Interviewer: The target is an HPF/RaiA family ribosome-associated protein from Noviherbaspirillum saxi: MGAPFPPEILMKPTIVAKGVKLPQVLRDYVVRRLQFALSHAREAIGAVVVRISDQNGPKGGVDKQCRIQITVPGMPSIIVSSKAGRIAEAIDLCAHRAALAIDRLRSRTRSIEHARFPALDS

The starting design is a 67-residue minibinder: SARERRLKAKLWSRIKRTIDRLGGKPEDAAEIYDIAARLISDFREEHVEKYFKKVEESIKAYVAEQQ

Backbone model:
Amino acid sequence: MGAPFPPEILMKPTIVAKGVKLPQVLRDYVVRRLQFALSHAREAIGAVVVRISDQNGPKGGVDKQCRIQITVPGMPSIIVSSKAGRIAEAIDLCAHRAALAIDRLRSRTRSIEHARFPALDS
Amino acid sequence: SARERRLKAKLWSRIKRTIDRLGGKPEDAAEIYDIAARLISDFREEHVEKYFKKVEESIKAYVAEQQ
């Protein structure tokens, strides 16, 4: 059985799904969203853990949660979270927040790098 | 896009039919569709049927767990 997507190996995330209906399809969705959101920074990140839950079940409301923890070698871990009325929305929002957090971290690292190695005058 | 709308309509029909055939809960179809439809535009035409089959197999596993 081949995968429905081209294999793009970002670190294989650990996905913990609690109380959700289609964990197999949902895991594939999470992997795809993270690959798109984080592929530009894959060499900068280590382990990725995603926790997905549905706290209120059949009652509905804003109760689907996603939390993403990203290990960054030499830096504190990035932790982002989201809530939404639909689990795919929670995942989308959380992946977007993770991408923004990585971008902020990379921007800070670049600024430190430039400050350590100022251009030489002629 | 018209392609995206066509594929989503086919996916919805496939999900409803699969749930009905297996005796699954009709109310689950909308949530399953919400998840599965978000990936449909990422597939090249030659891979779409494989994706639909994967969604069907995931529904079969889910319904079996509920029984």

Where do they meet?

Designer: The binder's second helix lies against a hydrophobic patch that includes the target's Leu26, Tyr29, Ile87 and Ala88. Charged target residues surround it, among them Lys21, Arg32, Arg86 and Asp92. Every structure and effect on binding described here comes from computation, not experiment.

Interviewer: The first step is Asp42 to Asn. This binder loop residue forms a salt bridge with the target's Arg32. What is the expected effect on binding?

Designer: Essentially none is expected, so we keep the starting design. Asn42 only grazes Arg32, and the binder's Glu31 loses its salt bridge to the target's Lys21, while the binder's His47 gains contact with the target's Pro4. Those salt bridges may be worth little, or the new packing may compensate.

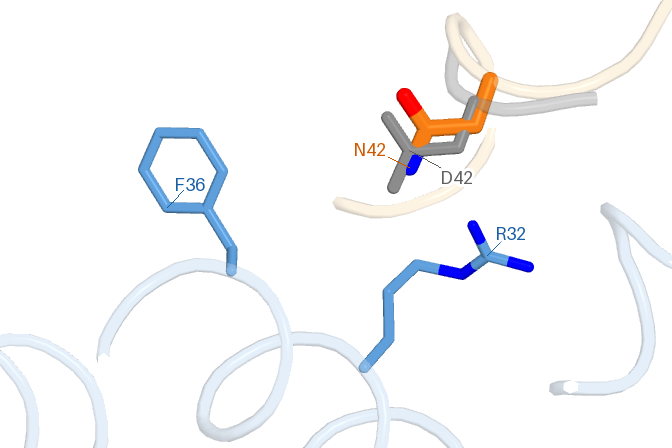
Asp42 to Asn near the target's Arg32 and Phe36, with the old side chain gray, the new one orange and target residues blue. Dashes in these pictures mark polar contacts in a single prediction; the text counts only contacts that most of the models share.

Interviewer: Leu39, in the binder's second helix, packs against the target's Tyr29. Verdict on Leu39 to Met?

Designer: Predicted to be beneficial, making this the best design so far. Met39 keeps Tyr29 and also reaches the target's Asp28, and the binder's Ile35 now meets Tyr29, though some contacts with the target's Lys21 go. A flexible, unbranched side chain probably fits around the aromatic ring more easily.

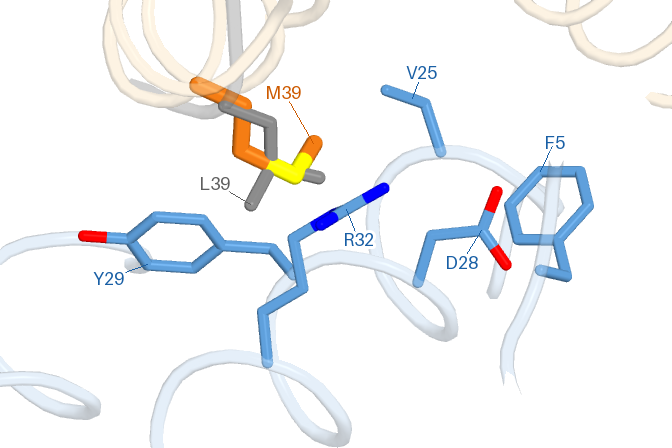
Leu39 to Met among the target's Phe5, Val25, Asp28, Tyr29 and Arg32.

Interviewer: In that design, Ile32 on the same helix just brushes the target's Val25. What is Ile32 to Trp likely to do?

Designer: Likely nothing, so Ile stays. Trp32 rests on the target's Pro23 and the binder shifts, gaining backbone hydrogen bonds but losing salt bridges and the contact between its Ile35 and the target's Tyr29. The gains and losses seem to cancel.

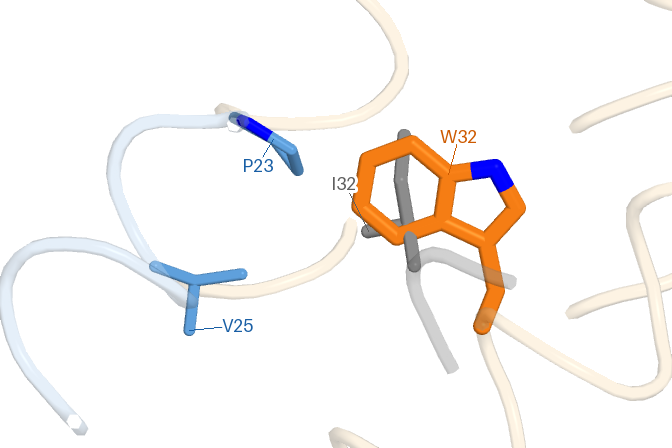
Ile32 to Trp beside the target's Pro23 and Val25.

Interviewer: Phe43, in the loop after that helix, has no stable target contact at this stage. Should Phe43 to Tyr go into an affinity-maturation round?

Designer: It is optional, since predicted binding seems unaffected, and we keep Phe. Tyr43 makes no lasting contact either, so the added hydroxyl apparently finds no partner on the target.

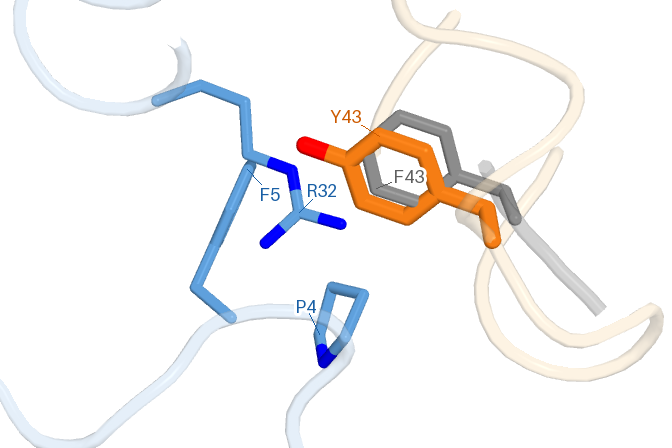
Phe43 to Tyr near the target's Pro4, Phe5 and Arg32.

Interviewer: The next step pairs Ile35 to Val with Tyr62 to Phe. Ile35 sits against the target's Val25, Leu26 and Tyr29, and Tyr62, in the third helix, against its Lys21 and Pro23. Would this variant bind less well than the best design so far?

Designer: No, it is predicted to bind better, and both mutations carry forward. Val35 keeps Leu26 and Tyr29, and Phe62 keeps the same partners as before. The binder's Glu31 now packs against the target's Ile87 and hydrogen-bonds to its backbone, while the binder's Lys54 loses a salt bridge to the target's Asp28. The smaller valine may let the helix settle closer, but neither mutation can be credited alone.

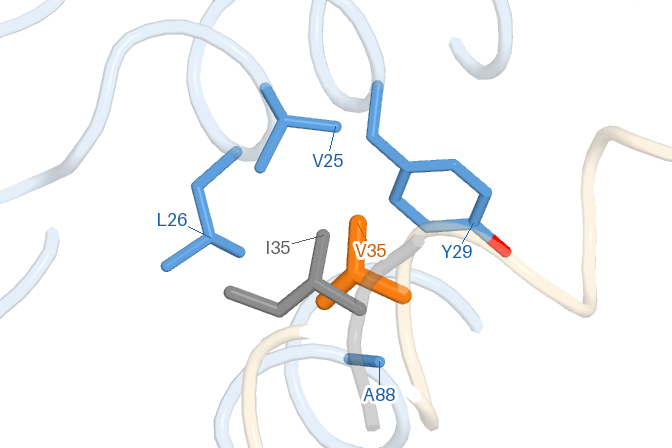
Ile35 to Val among the target's Val25, Leu26, Tyr29 and Ala88.

Interviewer: Now Val35 to Leu with Ser58 to Ile. Val35 touches the target's Leu26 and Tyr29. Ser58, in the third helix, touches the target's Val25 and hydrogen-bonds to the backbone there and at Gln24. What effect is expected?

Designer: The pair is expected to diminish binding greatly, so both are dropped. Leu35 touches more of the target, adding Val25 and Ala88, but Ile58 has no hydroxyl for those hydrogen bonds. The binder shifts, and its Phe62 leaves the target's Lys21. Crowding, lost hydrogen bonds or both could be responsible.

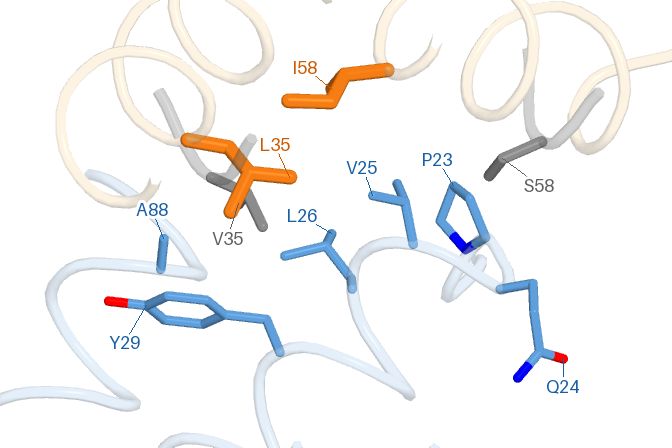
Val35 to Leu and Ser58 to Ile, with the target's Pro23, Gln24, Val25, Leu26, Tyr29 and Ala88.

Interviewer: Lys10, in the binder's first helix, makes no steady contact with the target. Verdict on Lys10 to Glu?

Designer: Neutral in the prediction, and not kept. Glu10 also stays clear of the target, which probably explains why reversing the charge matters so little. The hydrogen bond from the binder's Glu31 to the target's Ile87 disappears without evident cost.

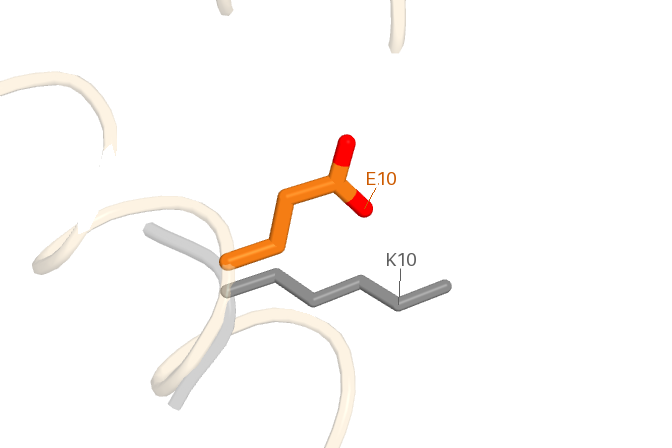
Lys10 to Glu, with no target residue close enough to be drawn.

Interviewer: Arg38, in the second helix, lies against the target's Tyr29 and Ala88 and forms a salt bridge with its Asp92. What is Arg38 to Tyr likely to do?

Designer: Likely diminish binding severely, so Arg stays. The variant has no reliable placement on the target, leaving no new contacts to describe. Arginine offers a long stem for packing and a positive tip for Asp92, and a rigid, neutral ring presumably cannot do both jobs.

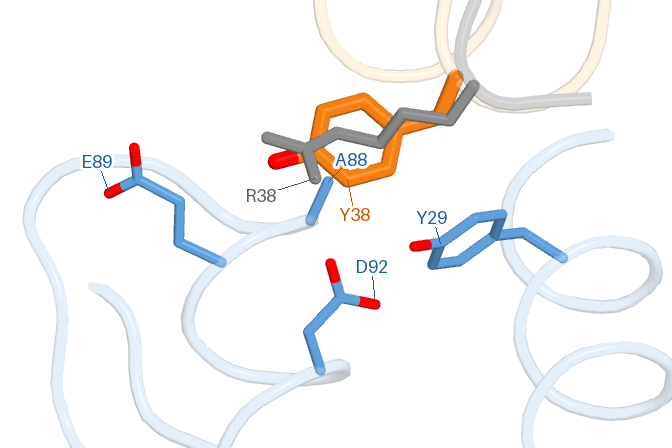
Arg38 to Tyr near the target's Tyr29, Ala88, Glu89 and Asp92.

Interviewer: Glu65, near the end of the third helix, has no consistent partner on the target. Should Glu65 to Asp go into affinity maturation?

Designer: Optional, as modelled binding hardly moves, and we leave it out. Asp65 has no partner either, so shortening the acid seems to change nothing at the interface.

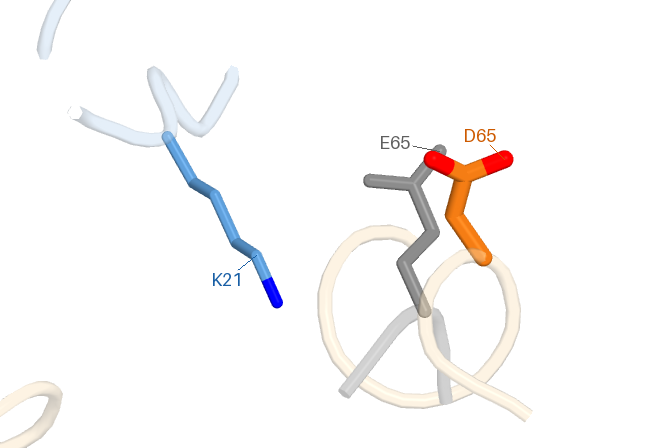
Glu65 to Asp near the target's Lys21.

Interviewer: The binder's Met39 now packs against the target's Tyr29 and Arg32. Would the Met39 to Lys variant bind less well than the best design so far?

Designer: Yes, it is predicted to bind less well, so Met remains. Lys39 still touches Arg32 but loses Tyr29, and it puts one positive charge beside another. Lysine is long and flexible too, so the trouble is probably repulsion and lost hydrophobic packing.

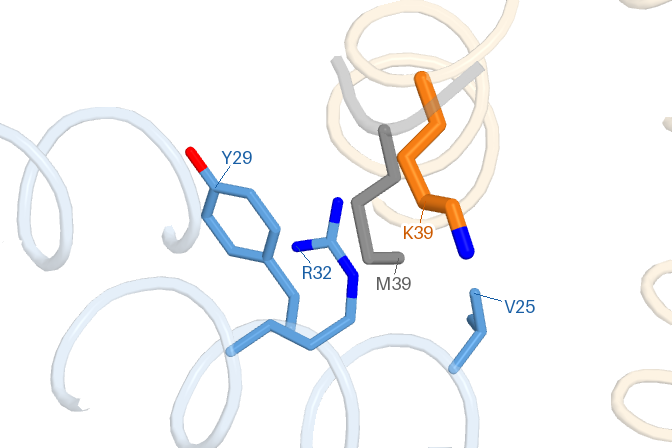
Met39 to Lys beside the target's Val25, Tyr29 and Arg32.

Interviewer: Back to the binder's loop, where Phe43 now grazes the target's Arg32. What is the expected effect of Phe43 to Gly?

Designer: It is expected to diminish binding sharply, and we discard it. The model no longer settles on a trustworthy complex. Losing so faint a contact doesn't explain that. Since Tyr is tolerated here, an aromatic ring may support the binder's own structure, whereas glycine would leave a gap and loosen the loop.

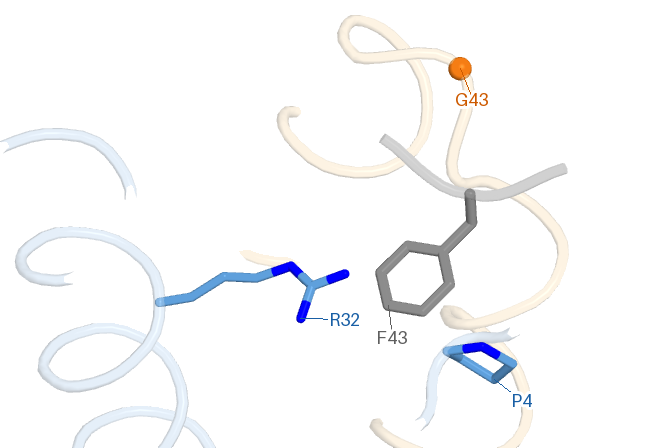
Phe43 to Gly, laid onto the earlier design's pose, with the target's Pro4 and Arg32.

Interviewer: Tyr51, in the third helix, lightly touches the target's Val25. Verdict on Tyr51 to Ile?

Designer: Predicted to be detrimental, so Tyr stays. Ile51 has no steady target contact, and its neighbours rearrange. The binder's Met39 loses the target's Arg32, its Phe43 moves onto the target's Tyr29 and Arg32, and its Asp42 comes near the like-charged Asp92 of the target. The large ring may help keep these binder residues in place.

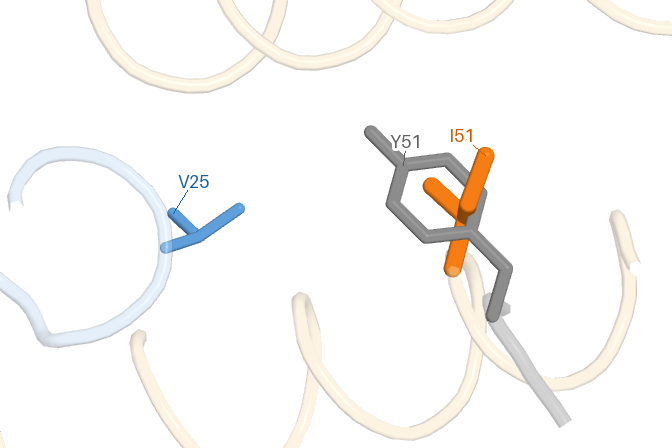
Tyr51 to Ile near the target's Val25.

Interviewer: Take Arg38 to Leu together with Tyr51 to Glu. Arg38 has the target's Tyr29, Ala88 and Asp92 as partners, and Tyr51 has its light touch on Val25. What is the pair likely to do?

Designer: Likely diminish binding by a wide margin, and neither is kept. No dependable binding arrangement emerges. Leucine cannot pair with Asp92, and glutamate puts a charge where a ring was. Each position has already suffered from another substitution, so either or both could be to blame.

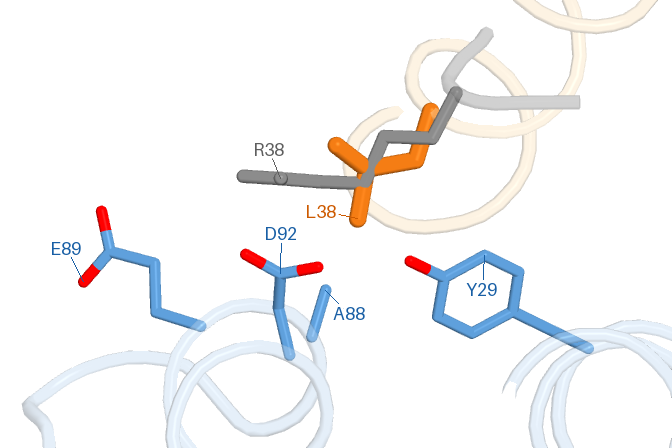
Arg38 to Leu with the target's Tyr29, Ala88, Glu89 and Asp92.

Interviewer: The binder's Glu65 still has no steady target contact. Should Glu65 to Ala go into affinity maturation?

Designer: Optional again, with predicted binding about the same, so Glu stays. The backbone of Ala65 hydrogen-bonds to the target's Lys21, but that brings no clear gain. With Asp and Ala both tolerated, this side chain appears unimportant.

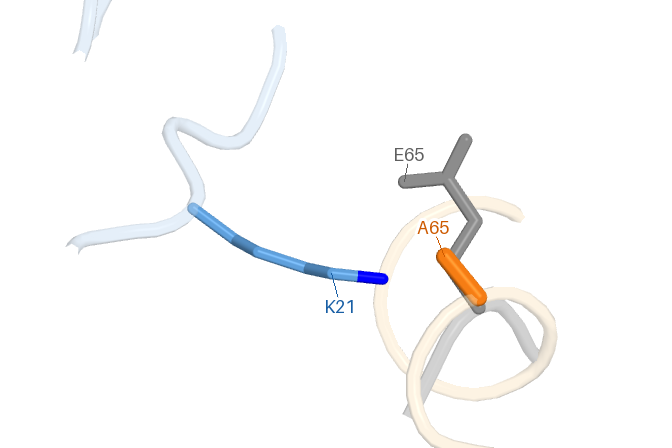
Glu65 to Ala beside the target's Lys21.

Interviewer: Consider Met39 to Tyr with Glu65 to Gln. Met39 lies against the target's Tyr29 and Arg32, and Glu65 is free. Would this variant bind less well?

Designer: Yes, far less well by prediction, so both are rejected. Tyr39 keeps both partners and even adds a hydrogen bond to Arg32, while Gln65 stays unengaged, so the contacts don't explain the drop. Given the tolerance at position 65, the bulky ring at 39 is the likelier cause, though this step does not isolate it.

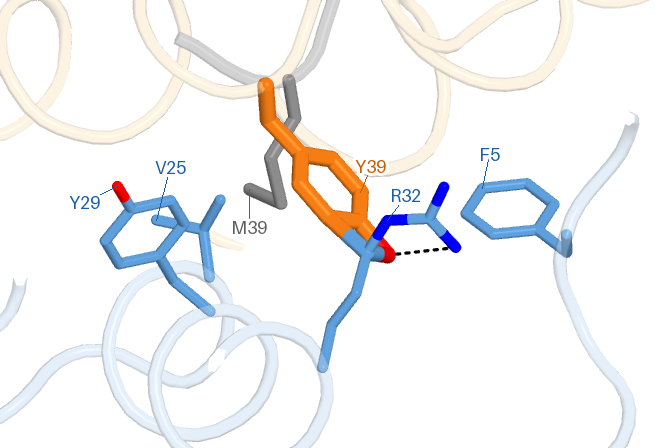
Met39 to Tyr among the target's Phe5, Val25, Tyr29 and Arg32.

Interviewer: Arg44, in the binder's loop, makes no lasting contact with the target. What is the expected effect of Arg44 to Ile?

Designer: It is expected to diminish binding heavily, so we retain Arg. The variant cannot be placed on the target with confidence, and no lost contact accounts for that. A hydrophobic side chain branched next to the backbone may disturb the loop's shape.

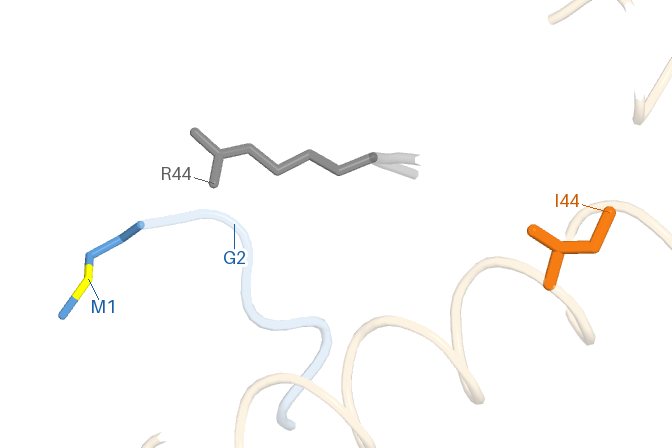
Arg44 to Ile, laid onto the earlier design's pose, with the target's Met1 and Gly2.

Interviewer: The binder's Phe62 rests against the target's Lys21 and Pro23. Verdict on Phe62 to Met?

Designer: Predicted to be beneficial, and it becomes the best design so far. Met62 keeps both partners, and the binder's Asp28 now packs against Lys21 and forms a salt bridge with it, although the binder's Lys25 also comes near that positive charge. A flexible side chain may leave Lys21 better placed to meet the aspartate.

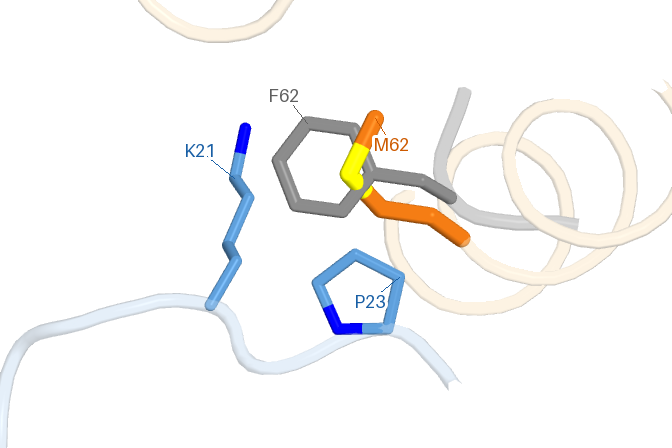
Phe62 to Met beside the target's Lys21 and Pro23.

Interviewer: Which design is best overall?

Designer: That one, which differs from the start by Ile35 to Val, Leu39 to Met and Tyr62 to Met. It is predicted to bind far better than the starting design, with a confidently modelled interface.

Its sequence is: SARERRLKAKLWSRIKRTIDRLGGKPEDAAEIYDVAARMISDFREEHVEKYFKKVEESIKAMVAEQQ

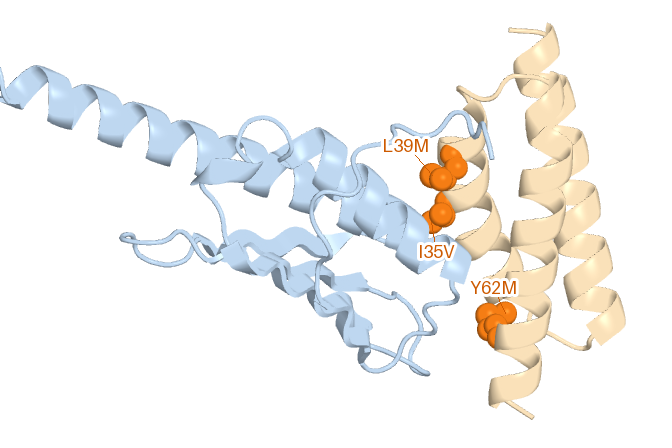
The final complex, with the target pale blue, the binder pale orange and the side chains that differ from the start as orange spheres.

Interviewer: So what does this target want from a binder?

Designer: The predictions favor modestly sized hydrophobic side chains at the centre. That means Val at binder position 35, against the target's Val25, Leu26, Tyr29 and Ala88, and flexible Met at 39, against its Phe5, Tyr29 and Arg32. Met also suits position 62, over the target's Lys21 and Pro23.

Around these, they favor Arg38 reaching the target's Asp92, and probably a small hydrogen-bonding Ser58 against the target's backbone, though that position only changes as part of a pair. Aromatic rings at 43 and 51 and Arg at 44 are worth keeping, possibly for the binder's own shape. Binder positions 10 and 65 tolerate the changes tried, as do 32 and 42.

The predictions argue against a positive charge at 39, replacing Arg38 with a neutral side chain, and putting Gly at 43 or Ile at 44 or 51. Less certainly, they argue against extra bulk at 35, 39 and 58, even when it adds contacts.